Designing a minibinder against an Aquimarina STAS/SEC14 protein

The target is a STAS/SEC14 domain-containing protein from Aquimarina, possibly a single domain of it. Its site combines a stretch of exposed loop backbone with neighboring helices. All structures and outcomes here are computed, and none of the binders has been made or tested.

Target sequence: MITSYNLEFCDIDVYEDYTVARIHEGMITTPENLKVFLKLIDIHYKNKPFVYISHRIHSFSINPAIHAESSKIPNLIGIAVVSEDPLQKIQTQVEKVFFKKEFKHFTTIQEALVWKDEIIKKVAD

Starting binder, 82 residues: SPPTPAEIAENRRLLREIKPYLIELLQNSATVEAVGDEMIVRIPNLVTGGITTLHFDMRAYGFTAKKTQELVDWLREEARRQ

A model of the two together, with the target as the first chain:
């Protein structure tokens, strides 16, 4: 882990080629939240490919159109959703329609990291 | 760019169509409320006991008729498999 941030709406752990974000209980994701995330991407990744891991251990509200906006981030090459909840798997499939790149559900962070390595390798080739 | 009024109206029509498929696929555990240009889907988290929410704001960028139709098609196919 390079560093971590404890923001009002989430906790973010930054790694070399991926982030792990935990949205706080009861938050509503907003365009302003995305703007904060864009600044962190510029600081830590610049143009380097990276994967965003949504570790969903809390309940929060999301507008799926935020994923369409996230698709515009050139070096965000994939989103992983990590949750043990079977309804979150179905919710993830709905959200996936709005993201133009790799978007996948896992039950563990470890599985998401294996997948992250696979898609980063593909982009490097 | 934000969707046009015509795109918002088509999105509203399409999203009303998916409501029964969403409820079925979410094991009849979710509630769906549609008011004006918004559809709110409240989904229990079966592990934590909390509530997550999908908020479909049809005025937001990214709600194109093409994307909404893709969602409808996927939900119909998934419900058929269940």
């Amino acid at each position: 882990m390079i560093t971590s941030y404890n923001l009002e709406f989430c906790d973010i752990d930054v790694y070399e080629d991926y982030t792990v974000a935990r949205i706080h209980e009861g938050m509503i994701t907003t365009p302003e939240n995305l703007k904060v995330f864009l600044k962190l991407i510029d600081i830590h990744y610049k143009n380097k490919p990276f994967v965003y891991i949504s570790h969903r251990i809390h309940s929060f509200s999301i507008n799926p159109a935020i994923h369409a906006e996230s698709s515009k981030i050139p070096n965000l090459i994939g989103i992983a959703v990590v949750s043990e909840d079977p309804l979150q798997k179905i919710q993830t499939q709905v959200e996936k329609v709005f993201f133009k790149k790799e978007f996948k559900h896992f039950t563990t962070i470890q599985e998401a990291l294996v997948w992250k390595d696979e898609i980063i390798k593909k982009v490097a080739d | 760019s934000p969707p046009t009024p015509a795109e918002i109206a088509e999105n509203r029509r399409l999203l009303r169509e998916i409501k029964p498929y969403l409820i079925e696929l979410l094991q009849n555990s979710a509630t769906v409320e549609a008011v004006g240009d918004e559809m709110i889907v409240r989904i229990p988290n079966l592990v934590t006991g909390g509530i997550t929410t999908l908020h479909f704001d049809m005025r937001a960028y990214g709600f194109t008729a093409k994307k909404t139709q893709e969602l409808v098609d996927w939900l119909r196919e998934e419900a058929r498999r269940q």

Initially, binder strand 3 pairs with the backbone of target F60 and I62. Binder helix 1 and strand 2 meet target L87, while helix 2 lies against target Q93, V94 and V97. Each round makes substitutions in the working design, the best binder so far.

What follows from I43V in strand 2, where isoleucine rests against target L87 and Q91?

Prediction: The modelled interface deteriorates, and I43 stays. Valine keeps target L87 but loses Q91, probably because it is a carbon shorter.

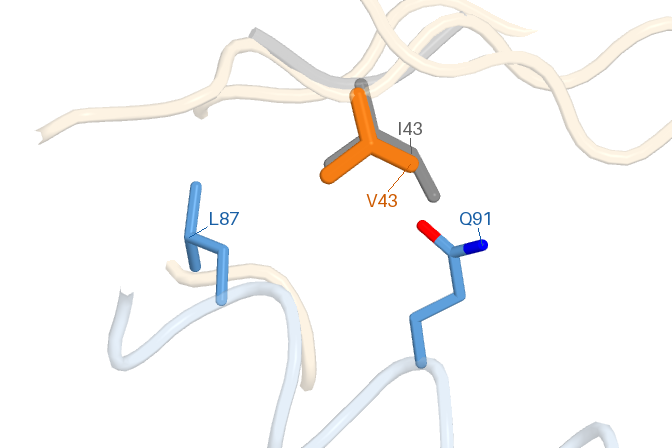
I43V beside target L87 and Q91, with the old side chain gray, the new one orange and target residues blue. Each close-up shows one of several predicted models, with close polar atoms joined by dashes; the text counts only contacts that most of the models share.

How does I43M fare, replacing the same isoleucine at target L87 and Q91?

Prediction: The result is essentially unchanged, and the starting design remains. Methionine only grazes target Q91, and binder Q27 loses target L87. The contacts do not explain why methionine is tolerated better than valine.

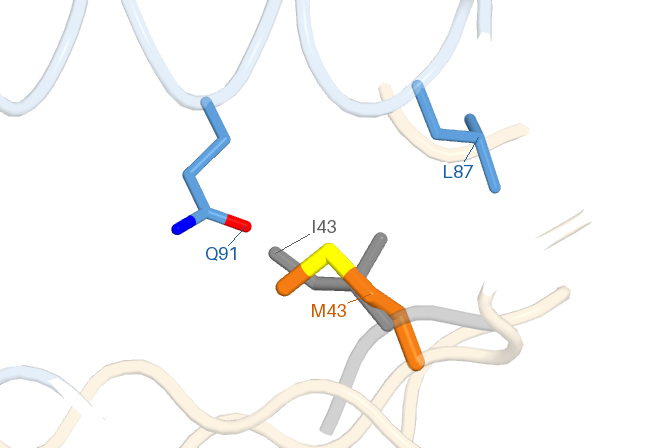
I43M with target L87 and Q91.

Binder P44 in strand 2 touches target L87, L54 in strand 3 meets target Q91, V94 and E95, and loop residue F63 meets target A65 and F98. What do P44I, L54S and F63I do together?

Prediction: The calculation strongly disfavors them, and they are dropped. No reliable binding arrangement emerges. Polar serine may leave a hydrophobic patch uncovered, but no single substitution can be blamed.

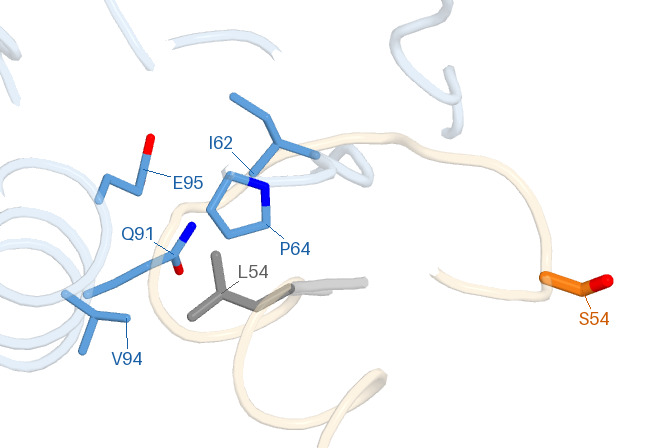
L54S overlaid on the earlier pose, with target I62, P64, Q91, V94 and E95.

What about L14K, T52N and H55L? L14 in helix 1 has no persistent target contact. In strand 3, T52 touches target S59 and hydrogen-bonds to Q88 and Q91, while H55 pairs with the backbone of target I62.

Prediction: The modelled interface improves, and all three enter the working design. Binder N52 hydrogen-bonds to the backbone of target F60, and binder N45 to target S59. L55 preserves the backbone pairing, and K14 has no steady partner. The rearranged hydrogen bonds may help, though the credit cannot be divided.

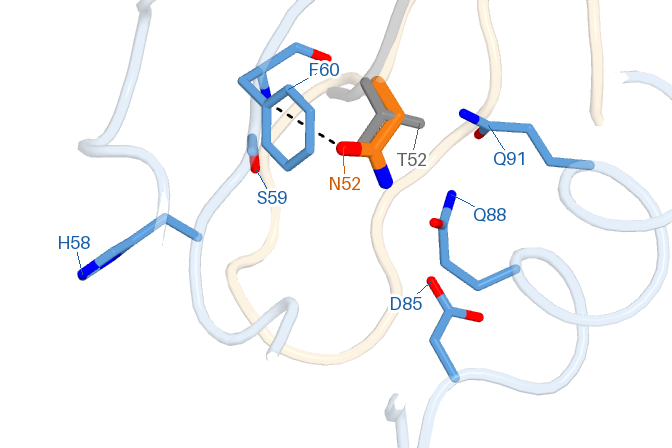
T52N with target S59, F60, Q88 and Q91.

Binder N52 now bonds to the backbone of target F60. What is the effect of N52H?

Prediction: It makes little difference, so N52 stays. Histidine lies against target S59, F60 and Q88, binder L55 gains target N63, and binder T48 loses target H58. Added packing may offset the missing hydrogen bond.

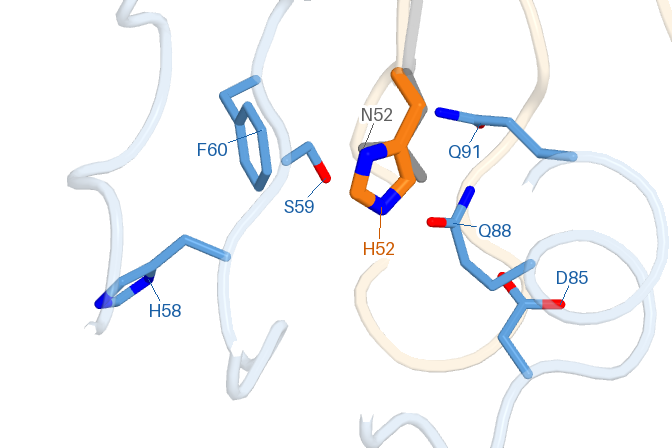
N52H with target H58, S59, F60 and Q88.

How do N52T, F63E and W74L fare, where the original residues contact target F60, F98 and, from helix 2, Q93, respectively?

Prediction: The calculation is indifferent, and none is kept. Threonine recovers its hydrogen bonds to target Q88 and Q91, while binder E63 and L74 only brush the target. This suggests that the aromatic rings at 63 and 74 are dispensable, although compensation is possible.

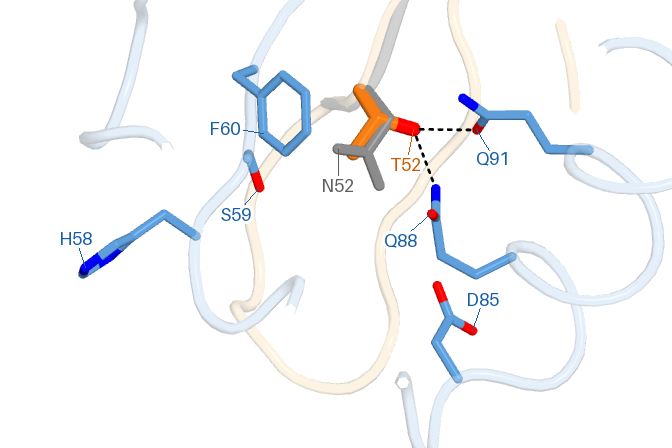
N52T with target S59, F60, Q88 and Q91.

Binder L54 sits against target Q91, V94 and E95. What does L54M do?

Prediction: The modelled interface holds level, and leucine remains. Methionine keeps target Q91 and V94 and trades E95 for P64. Another sizable hydrophobic side chain can apparently fill this space.

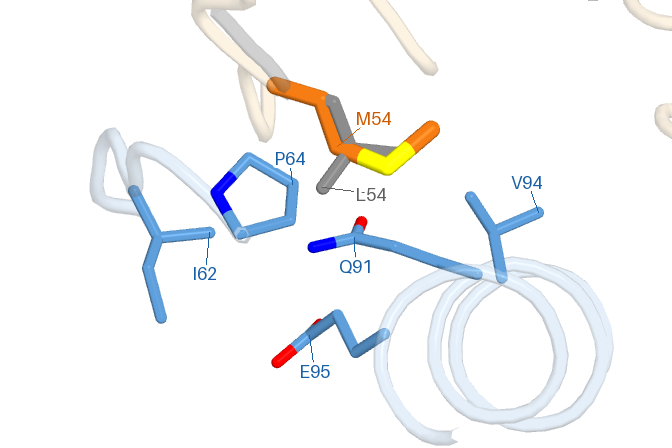
L54M with target P64, Q91, V94 and E95.

R16 in helix 1 lacks a steady target partner, N52 bonds to the backbone of target F60, and K67 in helix 2 bonds to that of target V97. What comes of R16E, N52F and K67E?

Prediction: The set is disfavored by the calculation and discarded. Phenylalanine spreads across target R56, F60, I62, Q88 and Q91, but the hydrogen bonds from binder positions 52 and 67 vanish. Neither new side chain can donate such a bond, which may contribute.

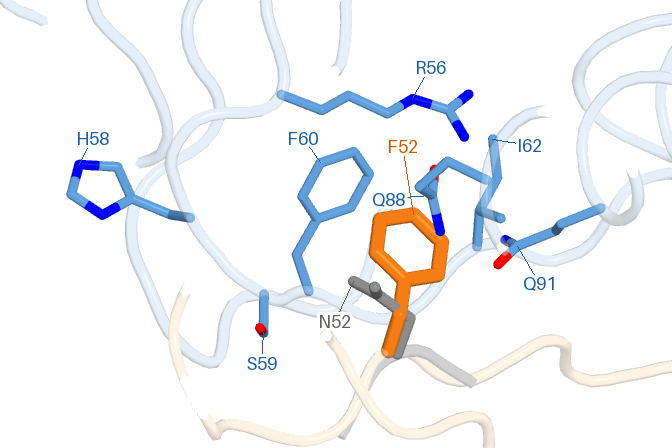
N52F with target R56, F60, I62, Q88 and Q91.

What happens with L25K, F56V and W74S? L25 in helix 1 skims target I90, F56 in strand 3 covers target P64, V94 and F98, and W74 touches target Q93.

Prediction: There is no clear change, and the working design stands. Binder V56 and S74 contribute little contact, but K25 meets target I90 and Q91, K14 reaches target V97 and F98, and E17 reaches target V97. Gains along helix 1 may balance the lost aromatic packing.

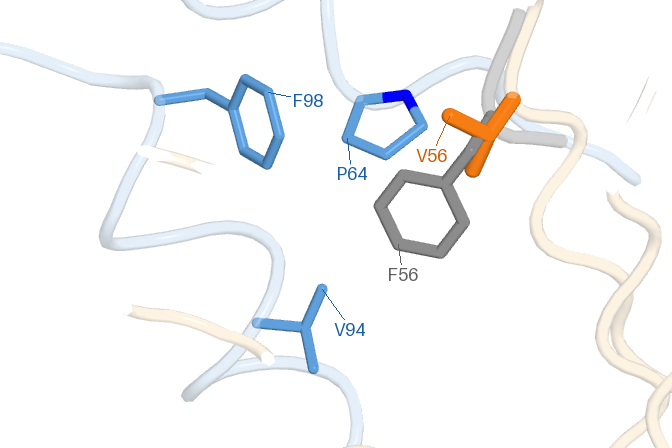
F56V with target P64, V94 and F98.

Binder P44 rests on target L87. How does P44D turn out?

Prediction: The modelled interface improves greatly, and D44 is carried forward. Aspartate makes no steady target contact, but the binder shifts, bringing its K14 against target V97 and F98 and its E17 against target V97. Hydrogen bonds to target S59 and D85 are lost. Replacing rigid proline may let the binder settle differently, though similar helix contacts brought no net gain in the previous round.

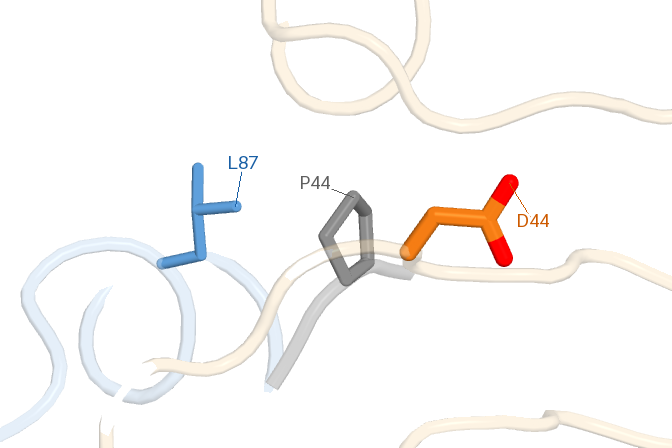
P44D with target L87.

L25 now meets target I90 and Q91, F56 meets target P64, and its strand neighbor D57 grazes target N63. What do L25P, F56Y and D57Q produce?

Prediction: They are heavily disfavored and left behind. The binder cannot be placed with confidence. Proline disrupting helix 1 is a plausible cause, but the strand substitutions may also matter.

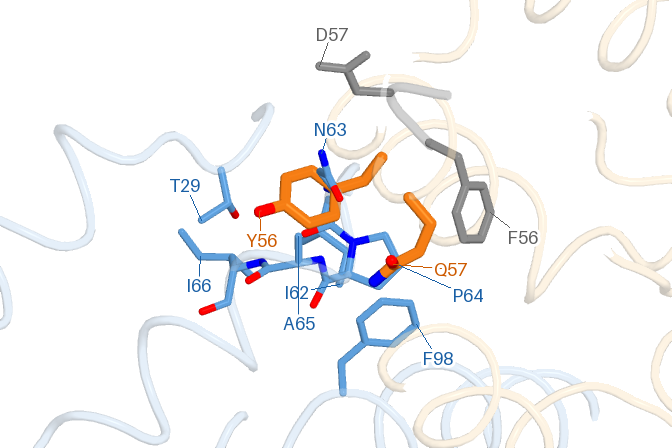
F56Y and D57Q overlaid on the earlier pose, with target N63, P64, A65 and F98.

V72 in helix 2 has no lasting contact with the target. What does V72A do?

Prediction: The calculation favors it, and A72 joins the working design. Alanine also stays off the target, yet binder L22 gains target V94, and binder N45 and L46 regain hydrogen bonds to target S59 and D85, respectively. Backbone bonds from binder V47, G49 and G50 disappear. The effect seems indirect, perhaps through altered packing within the binder.

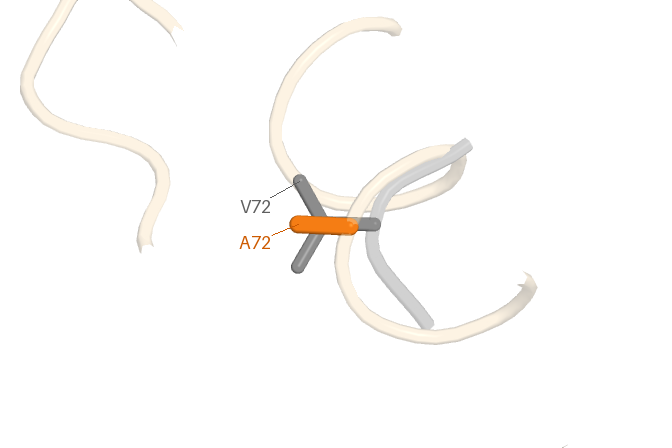
V72A, with no target residue near enough to draw.

Binder D44 now lightly touches target D85 and L87. What follows from D44E?

Prediction: The outcome is about even, so aspartate stays. Glutamate makes the same glancing contacts, suggesting that the length of this acidic side chain matters little.

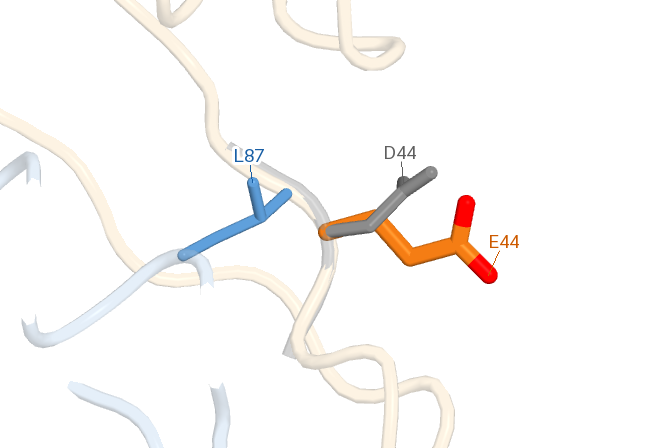
D44E with target L87.

In helix 1, K14 lies on target V97 and F98 and Y21 on target Q93, while F56 in strand 3 touches target P64. How do K14L, Y21Q and F56D fare?

Prediction: The modelled interface deteriorates sharply, and none is retained. No dependable pose is found. Burying aspartate against a nonpolar patch could be costly, but its effect cannot be separated from the helix changes.

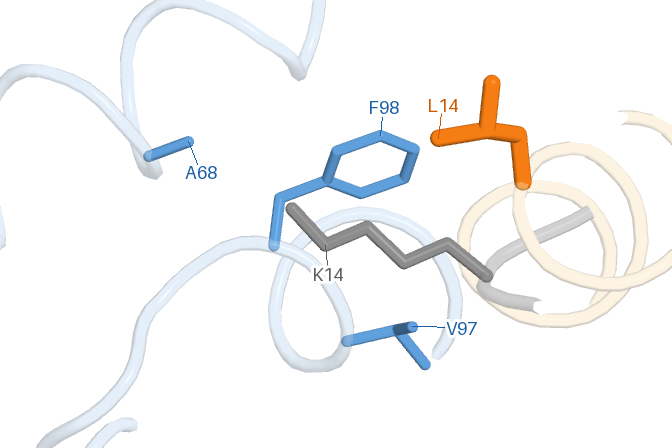
K14L overlaid on the earlier pose, with target A68, V97 and F98.

What results from E17R, N52W and L55I? E17 touches target V97, N52 bonds to target F60, and L55 contacts target S61 and N63 while pairing with I62.

Prediction: The combination is strongly disfavored and set aside. Tryptophan packs broadly and hydrogen-bonds to target D85, but I55 keeps only its backbone pairing. Binder R17 and K14 lose their target contacts, and binder I18 loses target V94. Loosening helix 1 may outweigh what tryptophan adds.

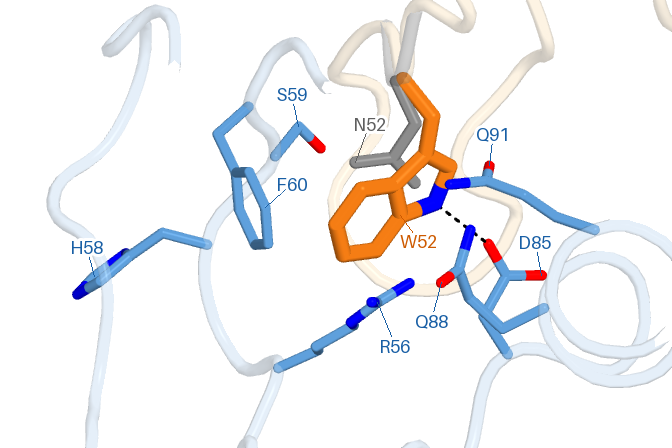
N52W with target R56, H58, S59, F60, D85 and Q88.

What does L55E do alone, replacing the leucine that lies against target S61 and N63?

Prediction: The modelled interface deteriorates severely, and L55 stays. Glutamate preserves the pairing with target I62 but loses the side-chain packing, and binder I43 loses target L87 and Q91. Since histidine also supported that pairing, the difference probably lies in the side chain, whose charge may suit this surface poorly.

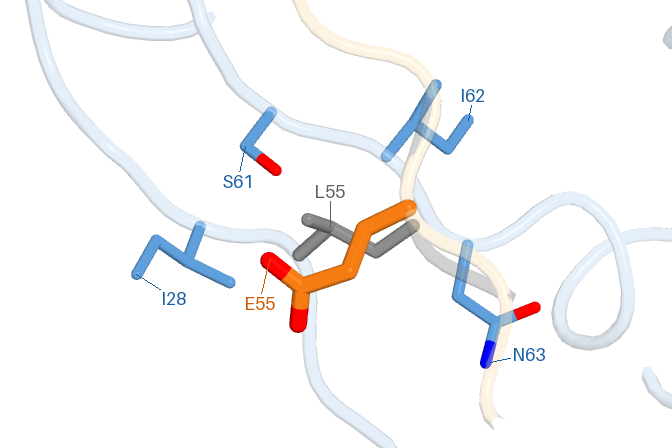
L55E with target I28, S61, I62 and N63.

The best design overall carries L14K, P44D, T52N, H55L and V72A. The calculation strongly favors it over the start and models its interface with confidence.

Final sequence: SPPTPAEIAENRRKLREIKPYLIELLQNSATVEAVGDEMIVRIDNLVTGGINTLLFDMRAYGFTAKKTQELADWLREEARRQ

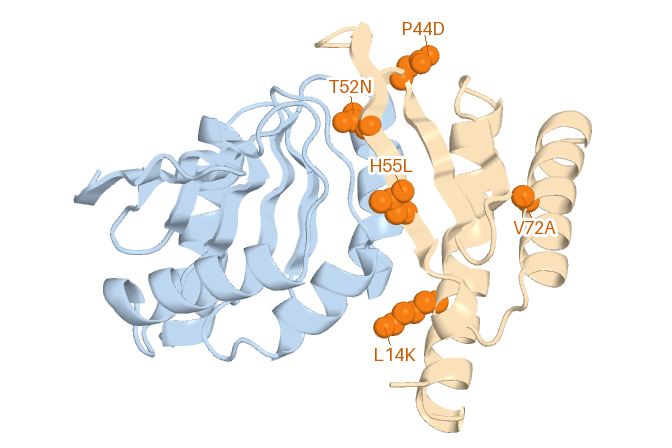
The final complex, with the target pale blue, the binder pale orange and side chains that differ from the start as orange spheres.

The predictions favor a binder whose T53 and L55 pair with the backbone of target F60 and I62. Position 54 suits leucine or methionine against target P64, Q91 and V94, and position 55 prefers leucine to glutamate. Position 52 accepts asparagine or histidine, whereas phenylalanine and tryptophan appear only in disfavored combinations. Along helix 1, binder K14, E17, I18, Y21, L22 and L25 cover the target helix from I90 to F98, using hydrophobic groups and probably the carbon stems of charged side chains.

Near target D85 and L87, the predictions favor isoleucine over valine at binder position 43, an acidic residue over proline at 44, and a loop in which L46 both packs and hydrogen-bonds. Away from the interface, they prefer alanine to valine at 72. The clearest things to avoid are glutamate at 55 and a shortened side chain at 43. Serine at 54, proline at 25 and aspartate at 56 are also suspect, though each appears only alongside other substitutions.